Reshaping a minibinder against a MEDS domain

The surface in question was a patch of helix, strand and loop on a MEDS domain-containing protein from Pseudonocardiales, where aliphatic and aromatic side chains lay among polar ones. A minibinder of 74 residues covered it with its second and third helices.

The target had this sequence: MAASMTMGLPGVRLRPGDHICAFYRGPEQRDALLVPYLREGLRAGDMCLCVTDDPAAETAVIDLLAESVSDPELARGCLRSTDSESTYLADGCFVIDRMLAFWETEVGGAVTRDGFASVRSVGEMTWALSGRPGVEGLLSYESRLNDFLPRYPLVALCLYDLERFSDGELVVEILQTHPAVLIGGQLVENPWYTDPHDYLGRRPATAS

The binder started out as: MDKKQIQKYIDLLKKSAEDLNPEEAKFFYIFIKILELKSGDPEKLQNAIKYFLEKYKEKYPDSYDKFIEKLKKL

The predicted pose of the binder on its target:
């Protein structure tokens, strides 16, 4: 059961605006989520965007790209990889509106210029623990994504390594910003979720 | 406090969840899985459990009261 549920949400079609947080421990579990998610995106003909800082994840992405050269079903999609220093932490700081503009540009390019019907993103969120200016905006960003994503043919998977995200209060706050959770090999509709209006209206200005 | 105490708490949560409706069962399932995945600071895990109980009470106050009575018996 667990293995079949980590193969990119079997039996359940992803919809524009789906916003999923995944909790796992360590790079082996991460890649067991990351690779099937991207592979299913390629098979679906999606533009797939991956943001990772871990060389092991980059290697897994390169291996998938190599596989896609020789597999006609995977060649239907496209896969690009980048890092947090080029995206979330552009110019050394995190700015929510700049990151939302980044996604809008990538989706707009994929749809209008390159002809993709949908875009699938996945990002490792460990950059938020870096102490860089602006990273305290993580929860506000995640919450605002829920108003942003339905406007675009974009699905987002946010990867949270619980070996790194050790603060249980922060983890519970992350839960409140995602309508769906991938955990224990299952995608679960998340009753912890709080819509952006209510979540952002209750939070103090300070980050966790 | 250590892995043994956390596992005992996880076992109590699993037992308590057997009587819950599907939405509350998902609420518990997600938190139980998070506890199983964490190997962090025991003090931070105690804080997470406290925060879980506060949110559970806020969202499902009648079920919270029954849950607390179960914990007192165990």
């Amino acid at each position: 059961m667990a293995a079949s549920m980590t193969m990119g949400l079997p039996g359940v079609r992803l919809r524009p605006g789906d916003h999923i947080c995944a909790f796992y421990r360590g790079p082996e579990q991460r890649d067991a989520l990351l690779v099937p998610y991207l592979r299913e995106g390629l098979r679906a003909g999606d533009m797939c965007l991956c943001v990772t800082d871990d060389p092991a994840a980059e290697t897994a992405v390169i291996d998938l790209l190599a596989e896609s050269v020789s597999d006609p079903e995977l060649a239907r999609g496209c896969l690009r990889s980048t890092d947090s220093e080029s995206t979330y932490l552009a110019d050394g700081c995190f700015v929510i509106d700049r990151m939302l503009a980044f996604w809008e540009t990538e989706v707009g390019g994929a749809v209008t210029r390159d002809g993709f019907a949908s875009v699938r993103s996945v990002g490792e969120m460990t950059w938020a623990l870096s102490g860089r200016p602006g990273v305290e905006g993580l929860l506000s960003y995640e919450s605002r994504l829920n108003d942003f994503l339905p406007r675009y043919p974009l699905v987002a998977l946010c990867l949270y390594d619980l070996e790194r995200f050790s603060d249980g209060e922060l983890v519970v706050e992350i839960l409140q910003t995602h309508p769906a959770v991938l955990i224990g090999g299952q995608l679960v509709e998340n009753p912890w979720y709080t819509d952006p209006h209510d979540y952002l209206g209750r939070r103090p200005a300070t980050a966790s | 406090m250590d892995k043994k105490q956390i596992q005992k708490y996880i076992d109590l949560l699993k037992k308590s969840a057997e009587d819950l409706n599907p939405e509350e069962a998902k609420f518990f399932y997600i938190f139980i899985k998070i506890l199983e995945l964490k190997s962090g600071d025991p003090e931070k895990l105690q804080n997470a459990i406290k925060y879980f109980l506060e949110k559970y009470k806020e969202k499902y106050p009648d079920s919270y009261d029954k849950f607390i009575e179960k914990l007192k018996k165990l």

Every structure and every verdict on binding here came from computation, and none from experiment.

At the outset, the binder's second helix laid I30, I34 and L37 across a nonpolar stretch that included target F23, L175, V181 and I183. Binder F27, F31, F52 and K55 gathered around target W192. This design was the first to serve as the current lead, the one from which a mutant was made and against which it was judged.

The first mutant, K26→Y + K44→T + N47→H + F52→W, ranked far worse. Binder K26 had formed a salt bridge with target E189, F52 had rested on target W192, and the other two had only grazed the surface. The mutant could not be placed reliably, so the lost charge and the larger ring were only suspects.

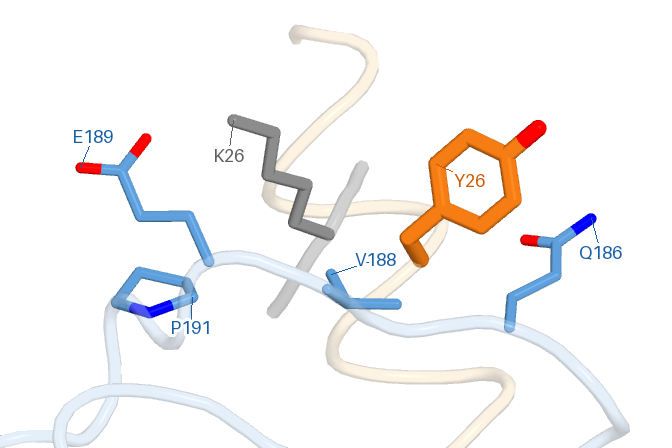
K26→Y is overlaid on the earlier pose near target V188, E189 and P191, with the old side chain gray, the new one orange and target residues blue. Throughout, dashed lines are the polar contacts of just the one model drawn; only those that persist from model to model count as bonds in the text.

With F31→Y + I34→Q, computed binding went down sharply. In the second helix, F31 had touched target W192, and I34 had sat against target F23, V171 and L175. No trustworthy complex emerged. Polar groups plausibly suited these greasy neighbours poorly, though neither substitution could be blamed alone.

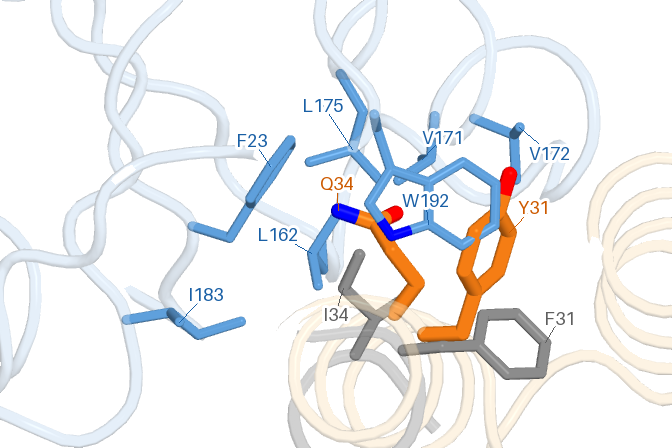
I34→Q and F31→Y are overlaid on the earlier pose beside target F23, V171, L175 and W192.

F27→Y + I30→S + K38→F + S39→D was inferior by the score. Binder I30 had reached target L175, V181, V188, N190 and W192, whereas serine met only target P191. The new Y27 lacked the backbone hydrogen bond to target W192, and F38 lacked lysine's bonds to the backbone of target F165 and S166. Loop position 39 stayed marginal. The whole binder also shifted, which made the causes harder to separate.

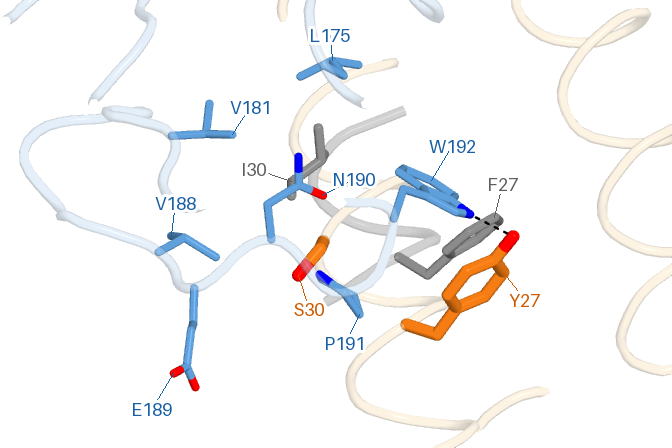
I30→S and F27→Y appear with target L175, V181, P191 and W192.

L37→F, in the second helix, gave weaker predicted binding. The ring kept leucine's contacts with target L162 and I183 but leaned on target R25 in place of F23. Further along, binder I30 and F31 lost touch with target W192, suggesting that the extra bulk disturbed the seating of the helix.

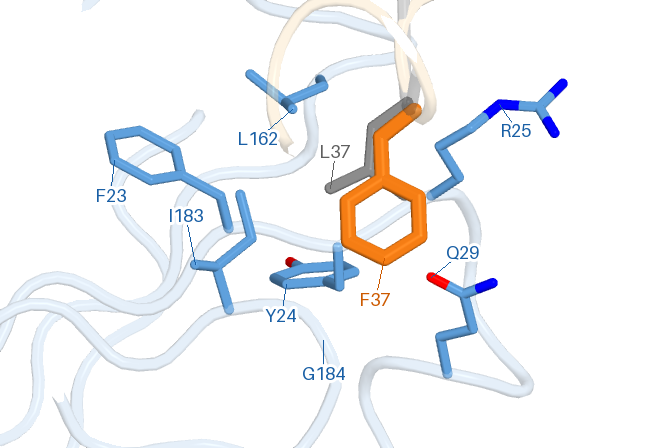
L37→F is shown among target F23, R25, L162 and I183.

K55→F, in the third helix, ranked better and became the current lead. Both side chains lay against target W192, so the partner had not changed. A likely explanation was that a flat, uncharged ring complemented the tryptophan better than a flexible lysine did.

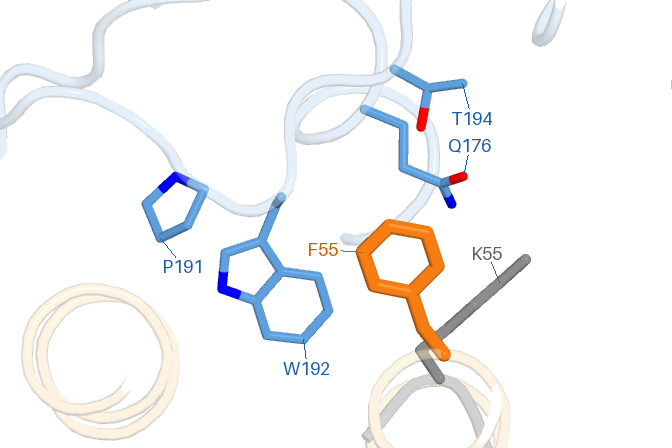
K55→F is drawn with target Q176, P191, W192 and T194.

I34→Q + L37→Y + F52→W + K59→A was predicted to be very harmful. Binder I34 and L37 had shared target F23, F52 had touched target W192, and K59 had hydrogen-bonded to the backbone of target P191. No dependable binding arrangement was found, as with the earlier mutant carrying Q34, but again that glutamine had company.

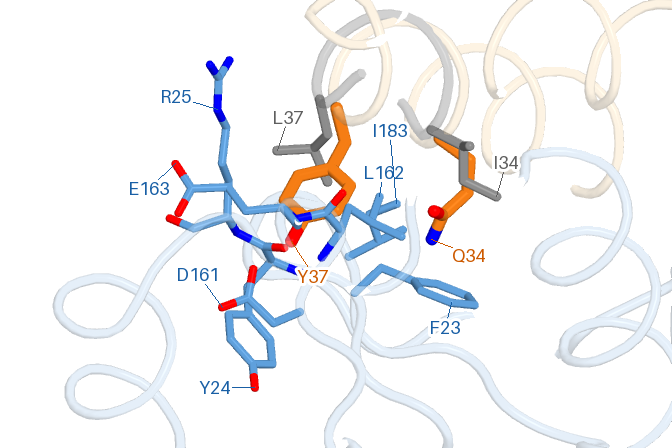
L37→Y and I34→Q are superimposed on the earlier pose near target F23, R25, L162 and I183.

With K38→Y, computed binding went up, and the substitution was carried forward. From the end of the second helix, lysine had touched target L162 and bonded to the backbone of target F165 and S166. Tyrosine kept the L162 contact and the F165 bond while lying against S166, and binder L37 picked up target Y24. A broad ring with a hydrogen-bonding tip seemed to suit this loop.

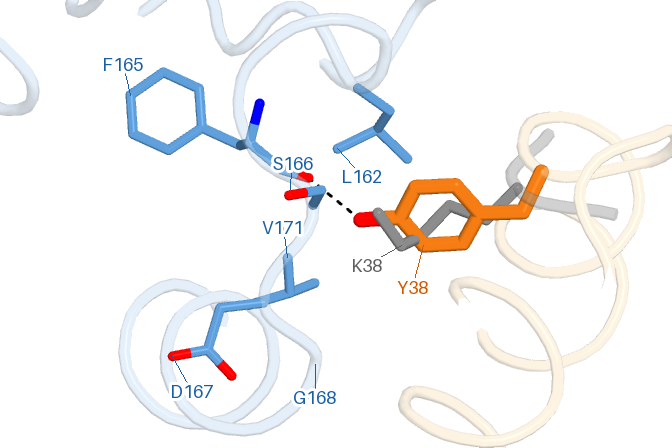
K38→Y appears beside target L162, F165 and S166.

I30→V ranked far worse. Valine, just one carbon smaller, still met target L175, V181 and W192 but no longer reached target V188 or N190. Such a large penalty for a lone, conservative substitution suggested that this central site needed the full reach of isoleucine.

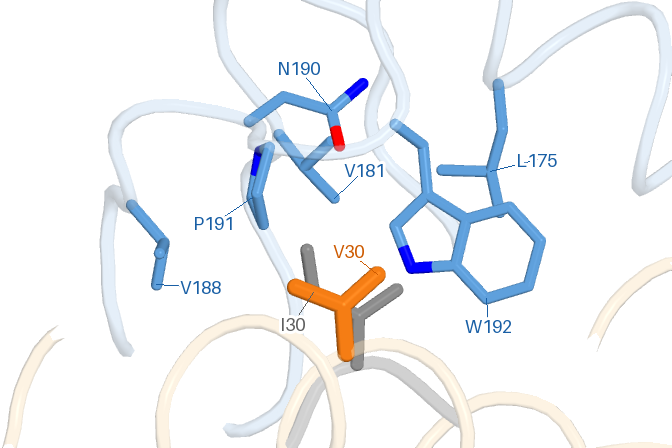
I30→V is shown with target L175, V181, V188, N190 and W192.

After Y38→I, predicted binding was weaker. Isoleucine only brushed target R25, L162 and S166, and its side chain could not hydrogen-bond to the backbone of target F165. Hydrophobicity alone was apparently not enough here, and the tyrosine stayed.

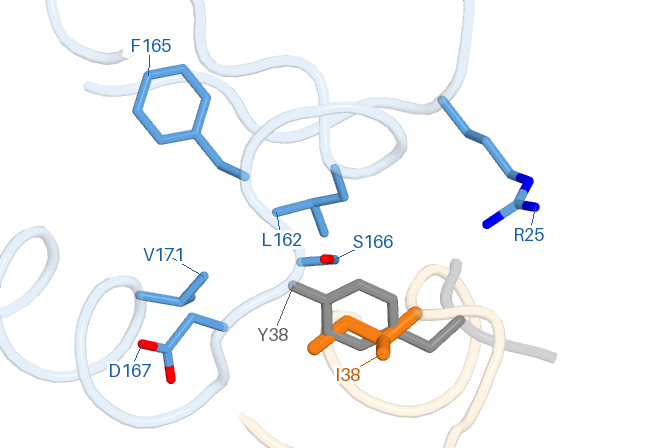
Y38→I is drawn near target R25, L162, F165 and S166.

K26→R + K44→A + L45→T + F52→M was superior by the score and took over as the current lead. Arginine preserved the salt bridge to target E189 and added a hydrogen bond to its backbone, something a guanidinium group is well built to do. In the third helix, A44 drew back from target S166, position 45 still had no lasting contact, and M52 kept target V172 and W192 while giving up V171 and L175. Arginine was an appealing explanation, but the gain belonged to the set.

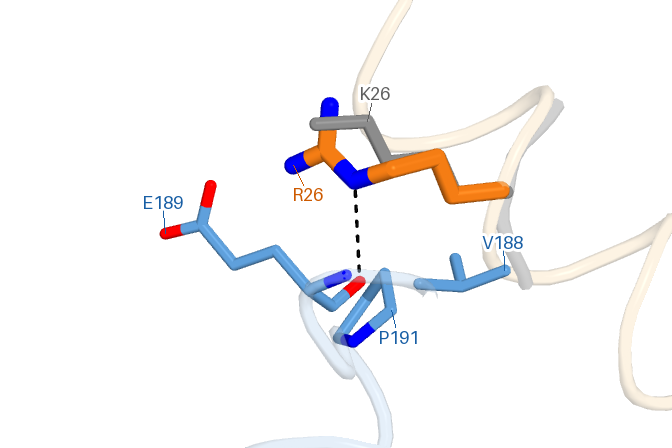
K26→R appears with target V188, E189 and P191.

K33→I was predicted to be harmless, but it brought no gain and was not kept. This second-helix position held on to target I183 and lost target G184. Perhaps the hydrocarbon stem of lysine had been doing the work, and isoleucine could stand in for it.

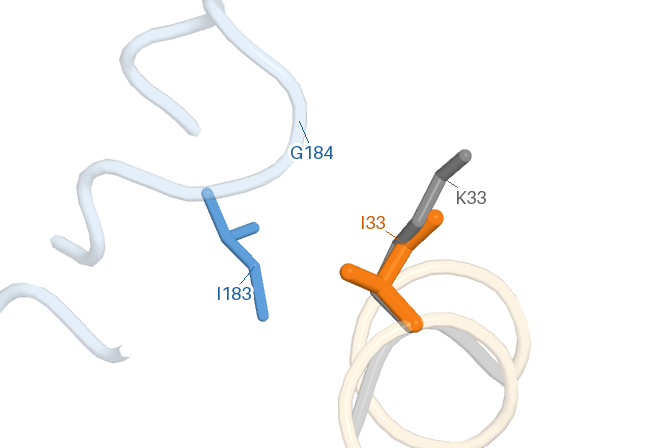
K33→I is shown beside target I183 and G184.

For I30→W + K33→L + L37→M + M52→Y, computed binding fell steeply. The original residues had covered much of the nonpolar surface, including target F23, L175, I183 and W192, and the mutant found no convincing position there. Tryptophan may have overfilled the site of binder I30, although this combination could not establish that.

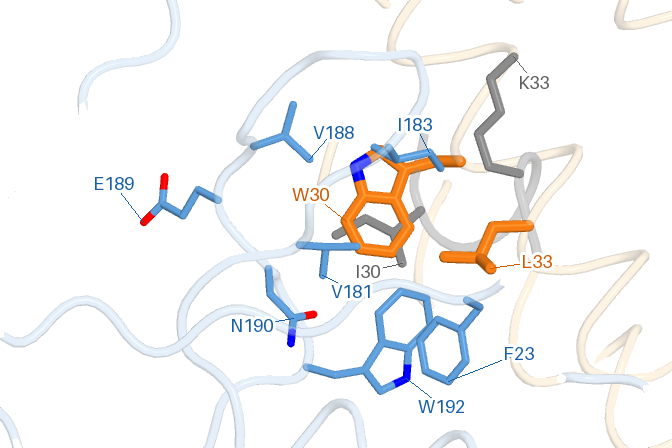
I30→W and K33→L are drawn among target F23, V181, I183, V188 and W192.

Y51→N left the ranking essentially unchanged, and the current lead stood. From the third helix, the small amide touched target G168 and E169 just as tyrosine had, so the ring appeared dispensable on this polar part of the surface.

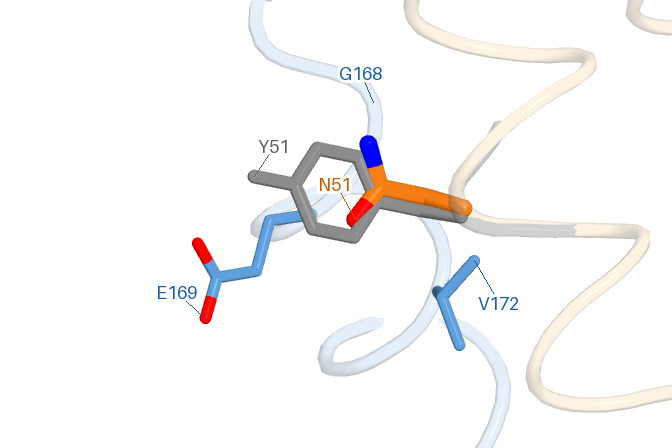
Y51→N appears near target G168, E169 and V172.

F27→W + I34→W + A44→Q + N47→Y gave much weaker predicted binding. Binder F27 had lain on target P191 and W192, I34 on target F23, V171 and L175, and N47 had bonded to the backbone of target G168, while A44 was peripheral. Every replacement was larger, making crowding a reasonable guess, but there was no reliable complex in which to check it.

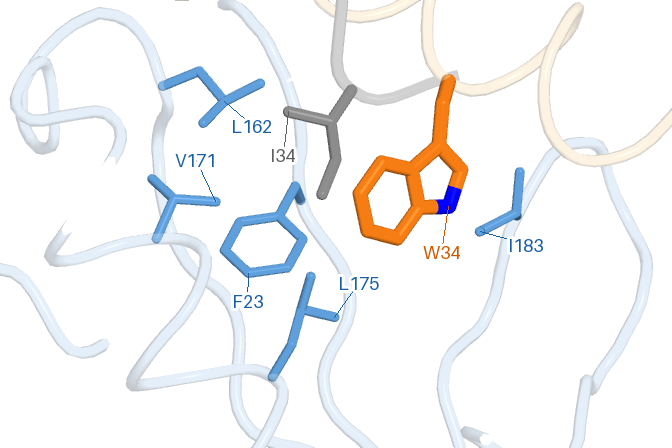
I34→W is shown with target F23, V171, L175 and I183.

Y29→I + I30→S + K33→F + Y51→L was far inferior by the score. Binder Y29 had hydrogen-bonded to the backbone of target I183, with K33 alongside, and Y51 had touched target G168 and E169. The new placement was too uncertain to interpret. Shrinking binder I30 was a natural suspect after the valine result, though the other substitutions may have contributed.

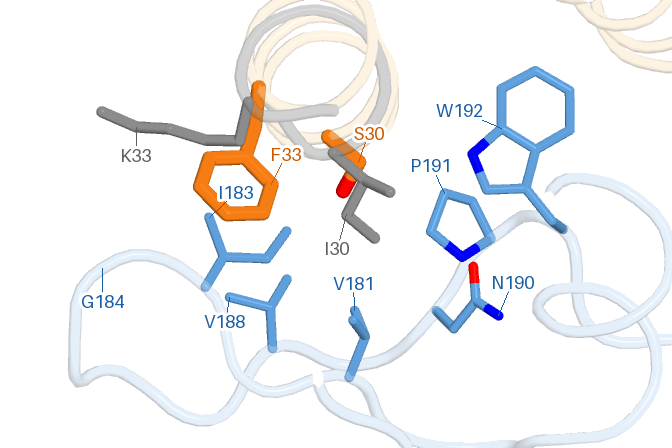
I30→S and K33→F appear beside target V181, I183, V188 and W192.

With G40→W, computed binding stayed about level, and the substitution was set aside. The loop glycine had hardly reached target R25, whereas tryptophan lay against target R25 and E163. Meanwhile binder L37 lost its backbone hydrogen bond to that arginine, so gain and loss may have cancelled.

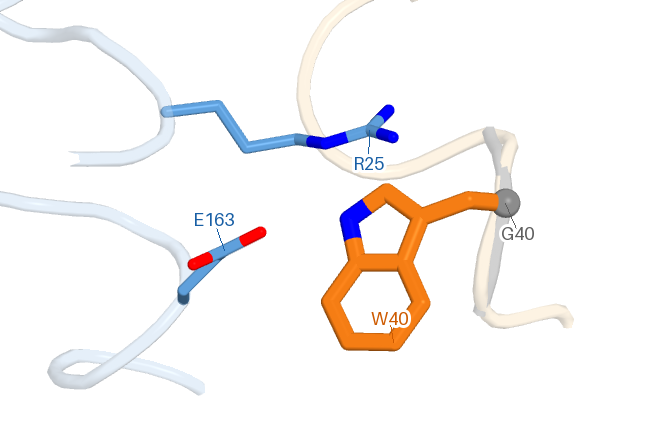
G40→W is drawn with target R25 and E163.

F27→L ranked about the same as the current lead and was not adopted. Leucine reproduced the contacts with target P191 and W192, including the backbone hydrogen bond to the latter. The position seemed to call for nonpolar bulk without requiring a ring.

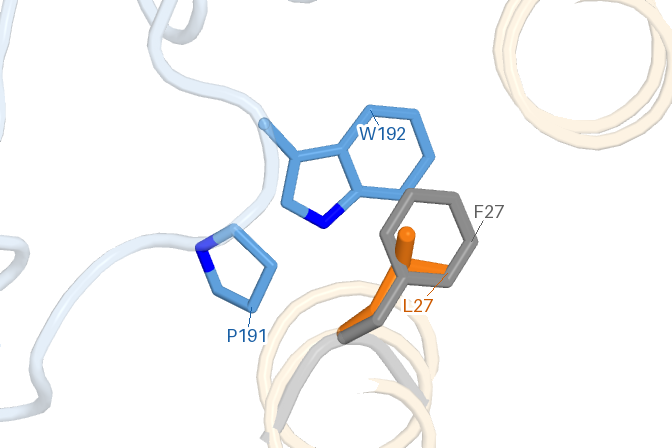
F27→L is shown against target P191 and W192.

Y9→F + F31→M was predicted to be helpful, and both substitutions were retained. Position 9, in the first helix, had no persistent contact with the target in either form. Methionine touched target W192 as phenylalanine had, and binder M52 lost target V172. The contacts did not explain the improvement.

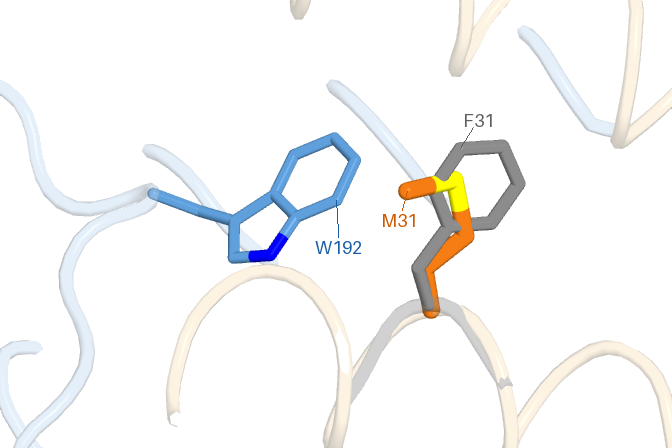
F31→M appears next to target W192.

That mutant was the best design overall. It carried Y9→F + K26→R + F31→M + K38→Y + K44→A + L45→T + F52→M + K55→F, ranked far better than the start, and had a confidently predicted interface.

Its sequence was: MDKKQIQKFIDLLKKSAEDLNPEEARFFYIMIKILELYSGDPEATQNAIKYMLEFYKEKYPDSYDKFIEKLKKL

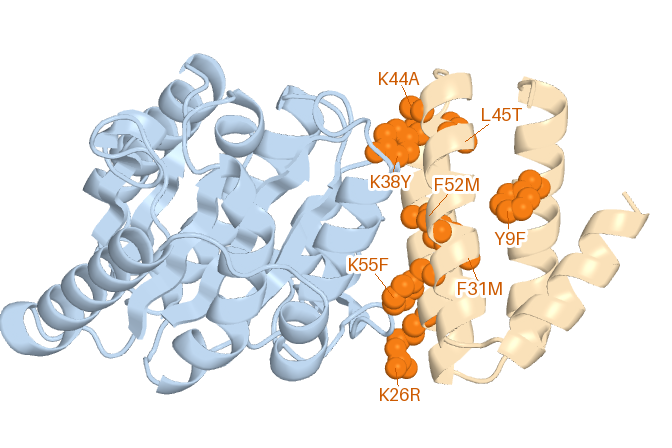
The final complex is shown whole, with the target pale blue, the binder pale orange and side chains that differ from the start as orange spheres.

So what did this target want? The predictions favored a helix presenting medium-sized aliphatic side chains to its nonpolar surface. Binder I30 was the clearest case, since even valine was very costly. Leucine outranked phenylalanine at binder position 37, and I34 lay between them, though it was only ever changed in combinations. Around target W192, the predictions favored nonpolar binder residues: phenylalanine over lysine at 55, either phenylalanine or leucine at 27, and methionines at 31 and 52 as parts of larger changes.

At the edges, they favored binder side chains that could both pack and hydrogen-bond to the target's backbone, namely tyrosine at 38 and, less certainly, arginine at 26 opposite target E189. Binder positions 33, 40 and 51 each tolerated a quite different residue. The substitutions to avoid, by these predictions, were those that shortened I30, put phenylalanine at 37 or traded Y38 for isoleucine, along with combinations that brought polar or very bulky side chains to binder positions 30 and 34.